The target is a possible transcriptional regulator from Actinomycetes, or perhaps one domain of it.

Target sequence: MGGPSGVSERAFTRRFLREVGVSPAAWRLRARLLAAIPMLRSQPVTRVASTLGYASPAAFSFAFSREFGMAPSAAGRREDTHR

Starting antibody, numbered sequentially along each chain: VH: QVQLVQSGAEVKKPGSSVKVSCKASGGTFSSDIISWVRQAPGQGLEWMGWIMAGSGTTNYAQKFQGRVIITADESSNTAYMELNSLKSEDTAVYYCAKEPPPRRIGGFNDYIGGFAIWGQGTMVTVSS VL: DIVLTQTPLSLPVSLGDQASISCRSSQSLLDARGDTNLHWYLQKPGQSPKLLIYKVSNRFSGVPDRFSGSGSGTDFTLKISRVEAEDLGVYFCSQLSDEGTYTFGAGTKLELK

Co-folded model of the target and the binder:
Amino acid sequence: MGGPSGVSERAFTRRFLREVGVSPAAWRLRARLLAAIPMLRSQPVTRVASTLGYASPAAFSFAFSREFGMAPSAAGRREDTHR
Amino acid sequence: QVQLVQSGAEVKKPGSSVKVSCKASGGTFSSDIISWVRQAPGQGLEWMGWIMAGSGTTNYAQKFQGRVIITADESSNTAYMELNSLKSEDTAVYYCAKEPPPRRIGGFNDYIGGFAIWGQGTMVTVSS
Amino acid sequence: DIVLTQTPLSLPVSLGDQASISCRSSQSLLDARGDTNLHWYLQKPGQSPKLLIYKVSNRFSGVPDRFSGSGSGTDFTLKISRVEAEDLGVYFCSQLSDEGTYTFGAGTKLELK
Repeated sequence: MGGPSGVSERAFTRRFLREVGVSPAAWRLRARLLAAIPMLRSQPVTRVASTLGYASPAAFSFAFSREFGMAPSAAGRREDTHR
Repeated sequence: QVQLVQSGAEVKKPGSSVKVSCKASGGTFSSDIISWVRQAPGQGLEWMGWIMAGSGTTNYAQKFQGRVIITADESSNTAYMELNSLKSEDTAVYYCAKEPPPRRIGGFNDYIGGFAIWGQGTMVTVSS
Repeated sequence: DIVLTQTPLSLPVSLGDQASISCRSSQSLLDARGDTNLHWYLQKPGQSPKLLIYKVSNRFSGVPDRFSGSGSGTDFTLKISRVEAEDLGVYFCSQLSDEGTYTFGAGTKLELK
């Protein structure tokens, strides 16, 4: 109710960049990838990639690794019930 | 300082395979994504694929799918590229390459996206 | 695959000239993060490629300020304000897709007239 999608989207993006240090698009991508972390503890990489809407496991793994500096398999290794 | 050092030149017959090594030093290999890029004599650069050294996850260019196998050995900090069913058209210099470590900006990893670190190249000659 | 078309393929110059090299992509290079992953490399004879410009306009460390990059969407340009002998060689543009795949342009050979 207060987030004007489409109204001065450029002004919102500029303010967001100034205050957060990254674009809204970059922030949203990271937020989506953060959701992957708990999923990886109990699901295989292929299923996580599909559930989050990535075109392939490699595309997901590339995006994840770039955002967090570790492979998805490393993030999931904290769960011994899943790969 | 981060370096990538490749194995020496090879001469191969058509139909055989070649396996080129790429040893990384001066960084953290398990977090590396190592790409392989080749260049035929007098020609341009052609990306073949990459491997995430820590997980073994690979991505191959469509042209090389089914002929290239990229692997990594964390114990030796070495990536390998194997190309099968060699033809004379595969005569090229083969490079390994990677991005530099990311910068932290506002709590985010900021990767430059480009290959700043290259191996010296490995000439592979395929002839009968 | 994303195709990058470089023009010209050969660019004869005199030292001190301004040089301009074009790279056009078959589709927009704007990624999901809002970045444009278009990069430029120089390869001198007998050497590995060297990164010059990343993400359209950012000079990599140690690259002289006579090199500049520009463009958006599908059309990109590398400019050299005053060509020096050390600048001779083959220039490649490259892109990185959201799917984690790279492609290169065919190259532009910068050579003396």

All structures and changes in binding described here are predictions, not measurements.

## Round 1

Q: Heavy-chain Ile33 and light-chain Leu96 both rest against target Phe62. What do I33L and L96H do together?

A: The pair is predicted to be harmless, but brings no gain and is not kept. Both new residues still meet Phe62, joined by light-chain Tyr102, so this ring seems to tolerate some variety in its partners.

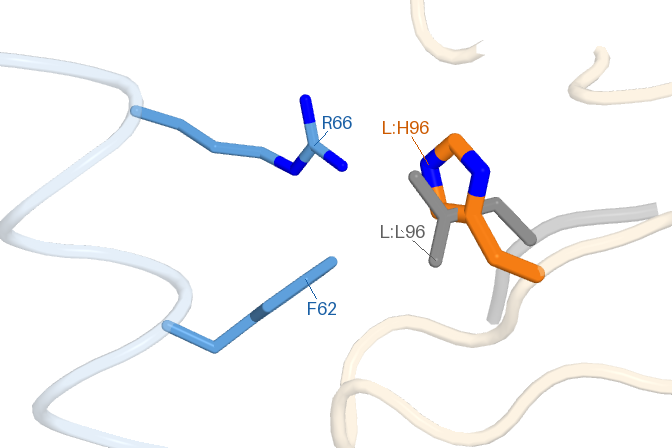
Light-chain L96H near target Phe62 and Arg66, with the old side chain gray, the new one orange and the target's residues blue. Here and below, any dashes link polar atoms that lie close in one sampled model; some don't hold up in repeat predictions, and the text doesn't count them.

## Round 2

Q: Heavy-chain Ile105 grazes target Gly21 and Val22, while heavy-chain Tyr111 lies against target Arg66. How do I105M and Y111R fare?

A: Computed binding goes down. Met105 finds no lasting contact. Arg111 stays against Arg66 and hydrogen-bonds to its backbone, but pairing two positive charges may cost more than that bond returns.

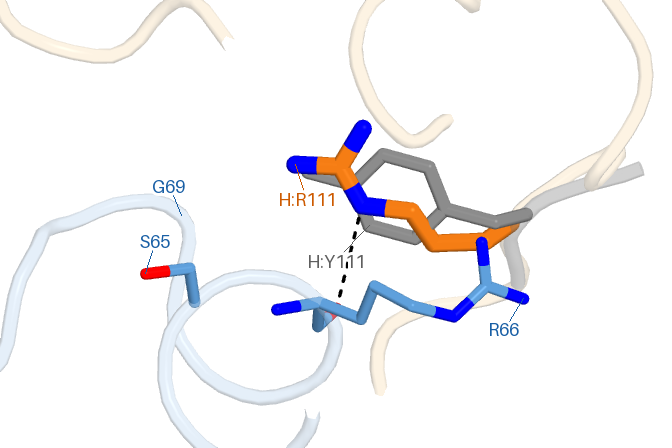
Heavy-chain Y111R with target Ser65, Arg66 and Gly69.

## Round 3

Q: The backbone of heavy-chain Gly107 hydrogen-bonds to target Arg30, and heavy-chain Gly113 brushes target Arg66. What follows from G107Y and G113W?

A: The design scores far below the template, and its position on the target becomes uncertain. One or both glycines may provide space or backbone flexibility that large rings remove.

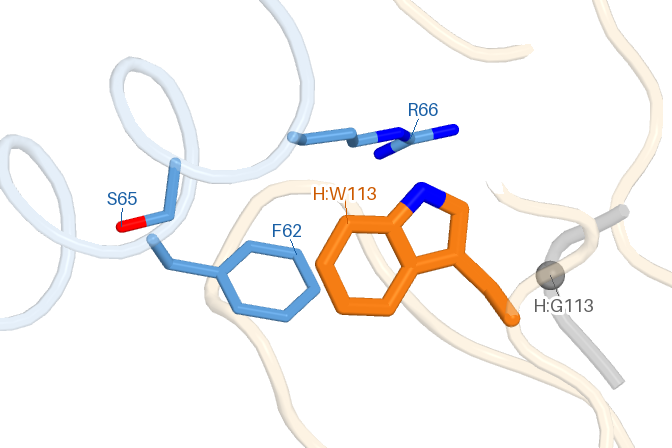
Heavy-chain G113W with target Phe62, Ser65 and Arg66.

## Round 4

Q: Light-chain Gly100 makes only slight contact with target Phe62. What does G100P do?

A: Computed binding holds level, and the template stays. Proline settles against target Ala59 and Phe62, while heavy-chain Met52 loses target Ser65, so gain and loss may cancel.

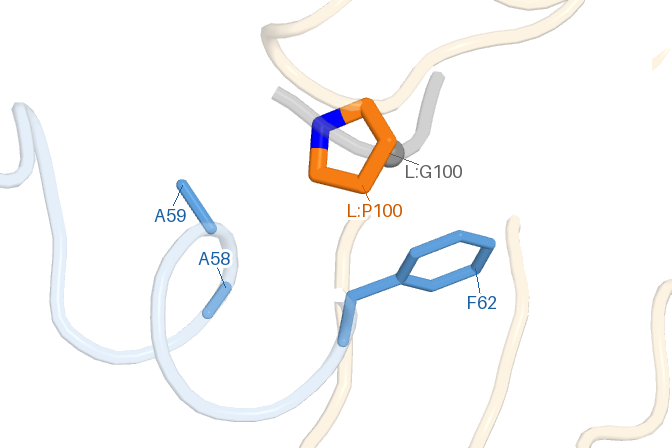
Light-chain G100P with target Ala58, Ala59 and Phe62.

## Round 5

Q: Heavy-chain Tyr111 lies against target Arg66. What happens when Y111F removes its hydroxyl?

A: This change is predicted to boost binding and enters the template. Phe111 keeps the same partner, so the contacts alone do not explain the gain. Perhaps the ring suits the arginine while the hydroxyl pays a price for being shielded from water.

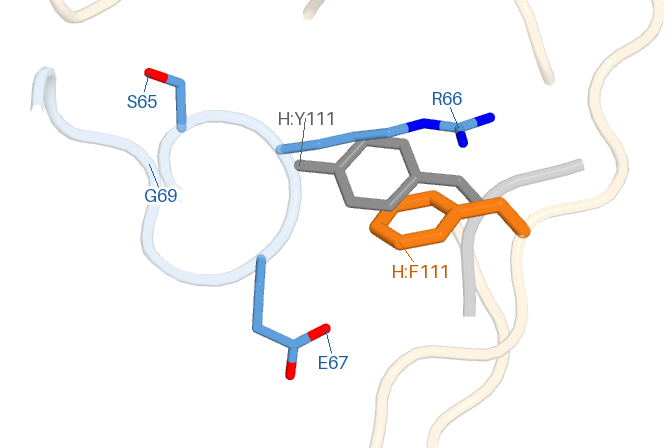
Heavy-chain Y111F with target Ser65, Arg66, Glu67 and Gly69.

## Round 6

Q: Light-chain Ala32 has no consistent contact with the target. Does A32T matter?

A: The design scores alongside the template, which is retained. Threonine just reaches target Leu29, probably too lightly to count.

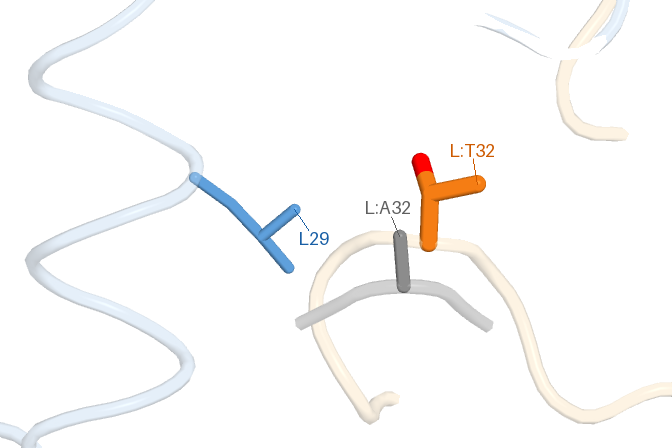
Light-chain A32T with target Leu29.

## Round 7

Q: Neither heavy-chain Ile112 nor light-chain Ala32 holds on to the target. What about I112T together with A32T?

A: Again computed binding hardly moves, and neither change is kept. Thr112 has no regular partner and Thr32 only skims target Leu29 and Tyr54, suggesting that both are peripheral in this pose.

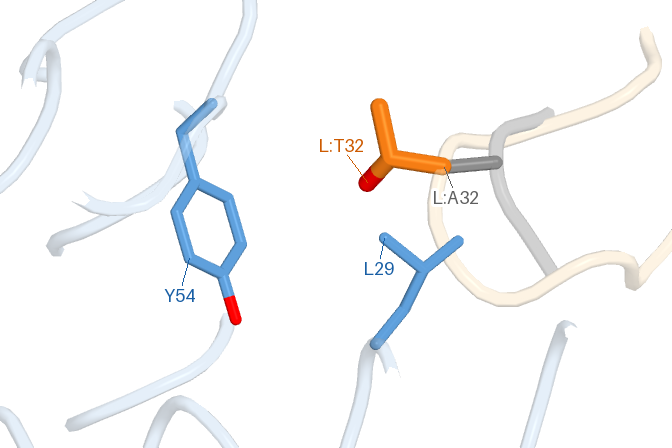
Light-chain A32T with target Leu29 and Tyr54.

## Round 8

Q: Heavy-chain Arg104 brushes target Glu67, and heavy-chain Phe108 leans on target Arg30. How do R104K and F108L compare?

A: They are predicted to be harmless, without displacing the template. Lys104 loses its slight contact, while Leu108 meets target Arg30, Leu34 and Glu67. A nonpolar side chain may be enough at 108, even without a ring.

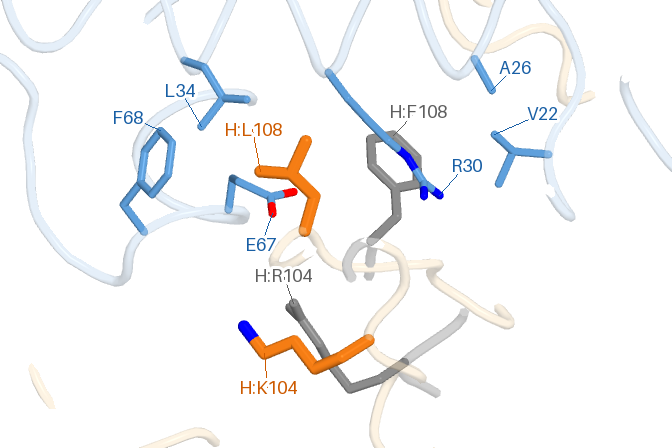
Heavy-chain F108L and R104K with target Val22, Ala26, Arg30, Leu34, Glu67 and Phe68.

## Round 9

Q: Heavy-chain Phe108 leans on target Arg30. Light-chain Glu99 hydrogen-bonds to target Ser56 and lies against Ala58 and Ala59. What comes of heavy-chain F108Q with light-chain E99L?

A: The pair is predicted to diminish binding. The antibody shifts, with Gln108 against target Val22 and Arg30, and Leu99 only skimming target Ala55 and Ala59. Heavy-chain contacts form at target Ala58, Ser61 and Phe62, but apparently do not offset the lost hydrogen bond, the more polar residue at 108, or both.

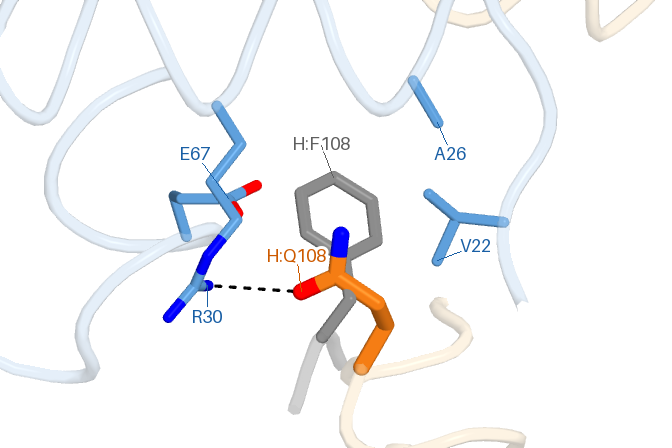
Heavy-chain F108Q with target Val22, Ala26, Arg30 and Glu67.

## Round 10

Q: In the heavy chain, Ser55 grazes target Gly69 and Met70, Asn109 sits against target Glu67, and Ile112 has no steady partner. What do S55G, N109Y and I112T do?

A: Computed binding goes up, and all three join the template. Tyr109 lies on target Phe68 and Gly69, Gly55 brushes target Ser73, and Thr112 stays out of contact.

The pose shifts too, bringing heavy-chain Ile33, Trp50 and Met52 onto target Phe62, Ala58 and Ser61, respectively. Light-chain Glu99 gives up target Ser56 and Ala58, and heavy-chain Ile105 leaves target Gly21. The new ring and the reseating are plausible contributors, but no single change can be credited.

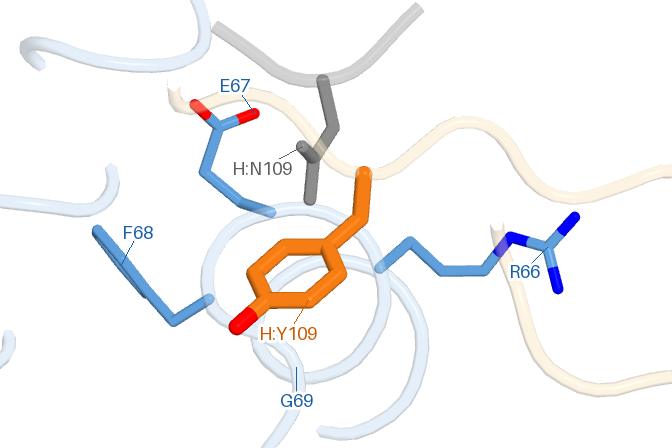
Heavy-chain N109Y with target Arg66, Glu67, Phe68 and Gly69.

## Round 11

Q: Heavy-chain Gly55 and Gly113 lightly touch target Ser73 and Arg66, respectively, and heavy-chain Glu99 forms a salt bridge with Arg66. What is the effect of G55V, E99I and G113D?

A: The trio is predicted to be very harmful, and the complex can no longer be modelled reliably. Isoleucine cannot make the salt bridge, and both glycine sites gain bulk, so there are several possible causes.

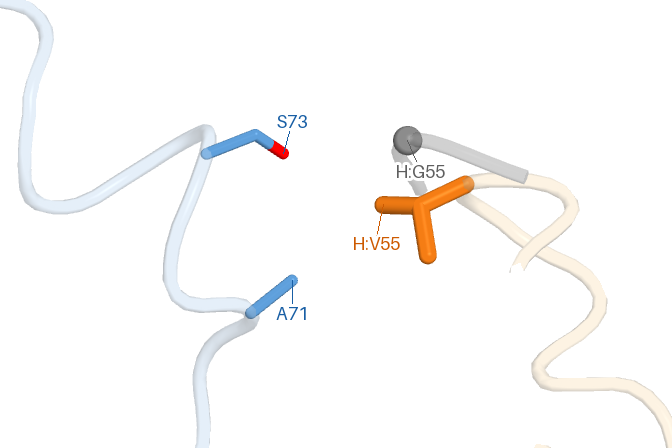
Heavy-chain G55V with target Ala71 and Ser73.

## Round 12

Q: Heavy-chain Gly55 brushes target Ser73, and light-chain Leu96 rests on target Phe62. How do the larger side chains of G55L and L96F fare?

A: Computed binding goes down sharply. Leu55 reaches target Val45, Pro72 and Ser73, and Phe96 meets target Phe62 and Arg66. These added contacts do not explain the drop, though either residue could be crowding the interface.

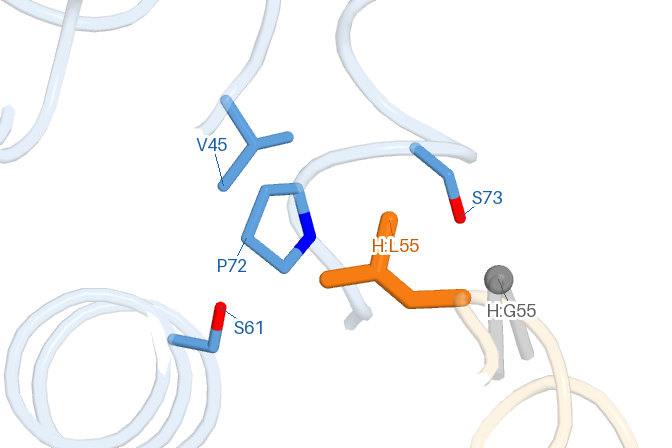
Heavy-chain G55L with target Val45, Ser61, Pro72 and Ser73.

## Round 13

Q: Heavy-chain Thr57 sits against target Ala58 and Ser61, and light-chain Ala32 now grazes target Ala25. What do T57I and A32T bring?

A: The design scores above the template and replaces it. Ile57 covers target Pro57 and Ala58, a nonpolar patch that should suit it, and Thr32 meets target Ala25 and Leu29. Light-chain Arg33 gains a hydrogen bond to the backbone of target Ala63, while heavy-chain Met52 loses target Ser65. A32T was neutral earlier, which points toward T57I, but the pose has since moved and both may contribute.

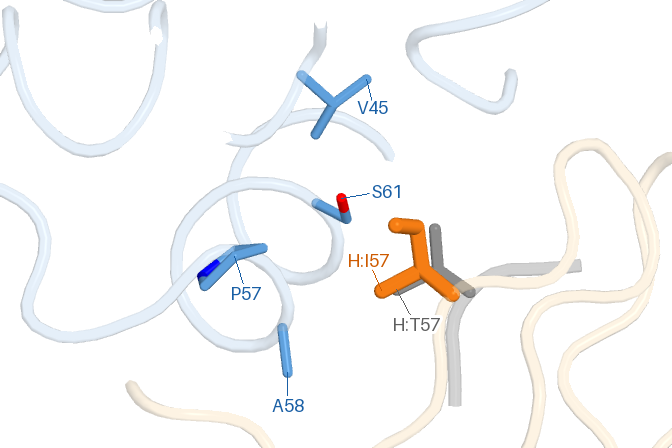
Heavy-chain T57I with target Val45, Pro57, Ala58 and Ser61.

## Round 14

Q: Heavy-chain Tyr109 lies on target Phe68 and Gly69. Light-chain Arg33 touches target Leu29, bonds to the Ala63 backbone and forms a salt bridge with Glu67. What follows from Y109D and R33Y?

A: They are predicted to diminish binding greatly. Asp109 has no stable contact. Tyr33 meets target Ala26 and Leu29 and hydrogen-bonds to Glu67, but loses the charge pairing and the backbone bond. Losses at either position could be responsible.

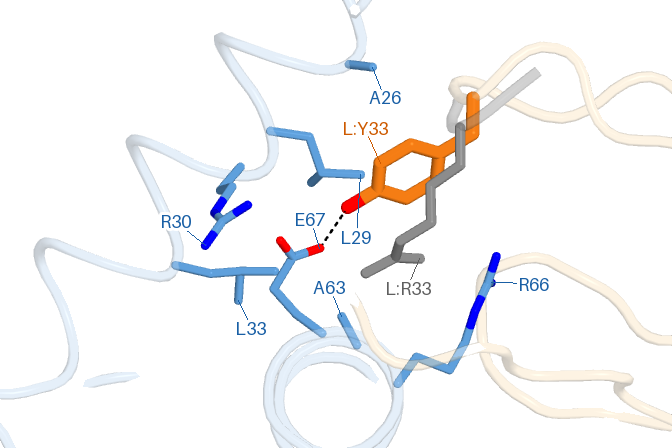
Light-chain R33Y with target Ala26, Leu29, Arg30, Leu33, Ala63, Arg66 and Glu67.

## Round 15

Q: Light-chain Gly100 sits just within reach of target Phe62. What does G100E do?

A: This change is predicted to be very harmful. Glutamate lies against target Ala59 and Phe62, while light-chain Thr32 loses target Ala25 and Leu29, and light-chain Arg33 loses its backbone bond. Proline was tolerated against the same residues in an earlier template, so the likely problem is a charge on a nonpolar surface.

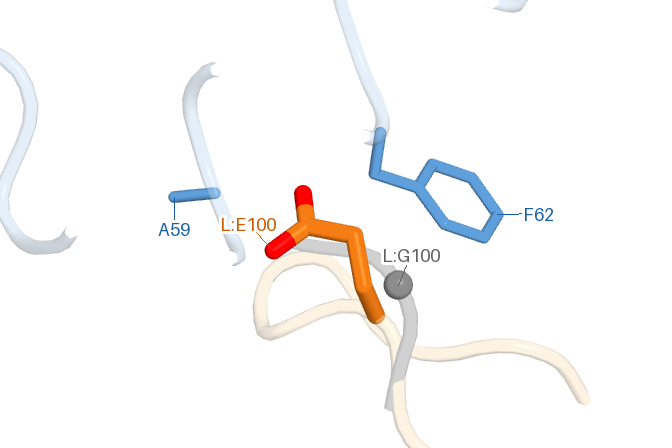
Light-chain G100E with target Ala59 and Phe62.

## Round 16

Q: Heavy-chain Asn59 rests on target Ala58, heavy-chain Gly113 brushes target Arg66, and light-chain Asp98 grazes target Phe62. How do N59M, G113N and D98Y fare?

A: The design scores far below the template. Met59 meets target Ala58 and Ala59, Asn113 hydrogen-bonds to target Arg66, and Tyr98 reaches target Leu29 and Ala63. Yet heavy-chain Ile57 loses target Pro57, and light-chain Thr32 loses target Ala25 and Leu29. The added bulk may unseat contacts worth more than those it creates.

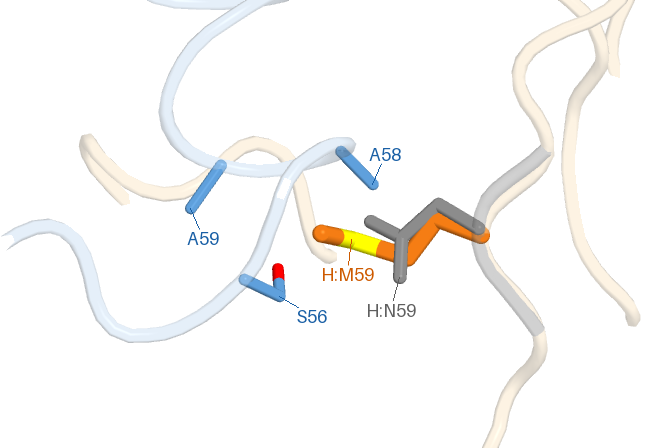
Heavy-chain N59M with target Ser56, Ala58 and Ala59.

## What the target wants

The best design comes from round 13 and scores far above the start, with a confidently predicted interface. It carries heavy-chain S55G, T57I, N109Y, Y111F and I112T, plus light-chain A32T.

Final sequence: VH: QVQLVQSGAEVKKPGSSVKVSCKASGGTFSSDIISWVRQAPGQGLEWMGWIMAGGGITNYAQKFQGRVIITADESSNTAYMELNSLKSEDTAVYYCAKEPPPRRIGGFYDFTGGFAIWGQGTMVTVSS VL: DIVLTQTPLSLPVSLGDQASISCRSSQSLLDTRGDTNLHWYLQKPGQSPKLLIYKVSNRFSGVPDRFSGSGSGTDFTLKISRVEAEDLGVYFCSQLSDEGTYTFGAGTKLELK

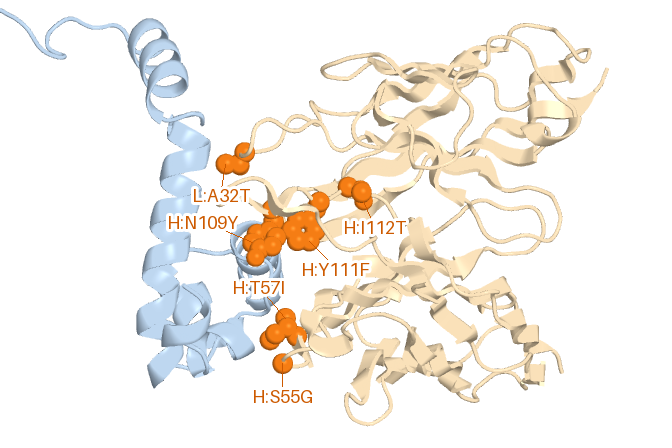
The final complex, with the target pale blue, the binder pale orange and side chains that differ from the start as orange spheres.

The predictions favor mostly nonpolar cover for target Pro57, Ala58 and Phe62, supplied by heavy-chain Ile57, Trp50 and Ile33 and light-chain Leu96. They favor opposite charges at two sites: heavy-chain Glu99 for target Arg66, and light-chain Arg33 for target Glu67. Heavy-chain Phe111 also suits Arg66, heavy-chain Tyr109 covers target Phe68 and Gly69, and a nonpolar residue at heavy-chain 108 accompanies the Gly107 backbone bond to target Arg30.

The predictions argue against glutamate at light-chain 100. Less certainly, since these changes came in combinations, they disfavor breaking either salt bridge, placing arginine at heavy-chain 111, or enlarging the glycines at heavy-chain 55, 107 and 113. Extra contacts alone do not ensure better computed binding.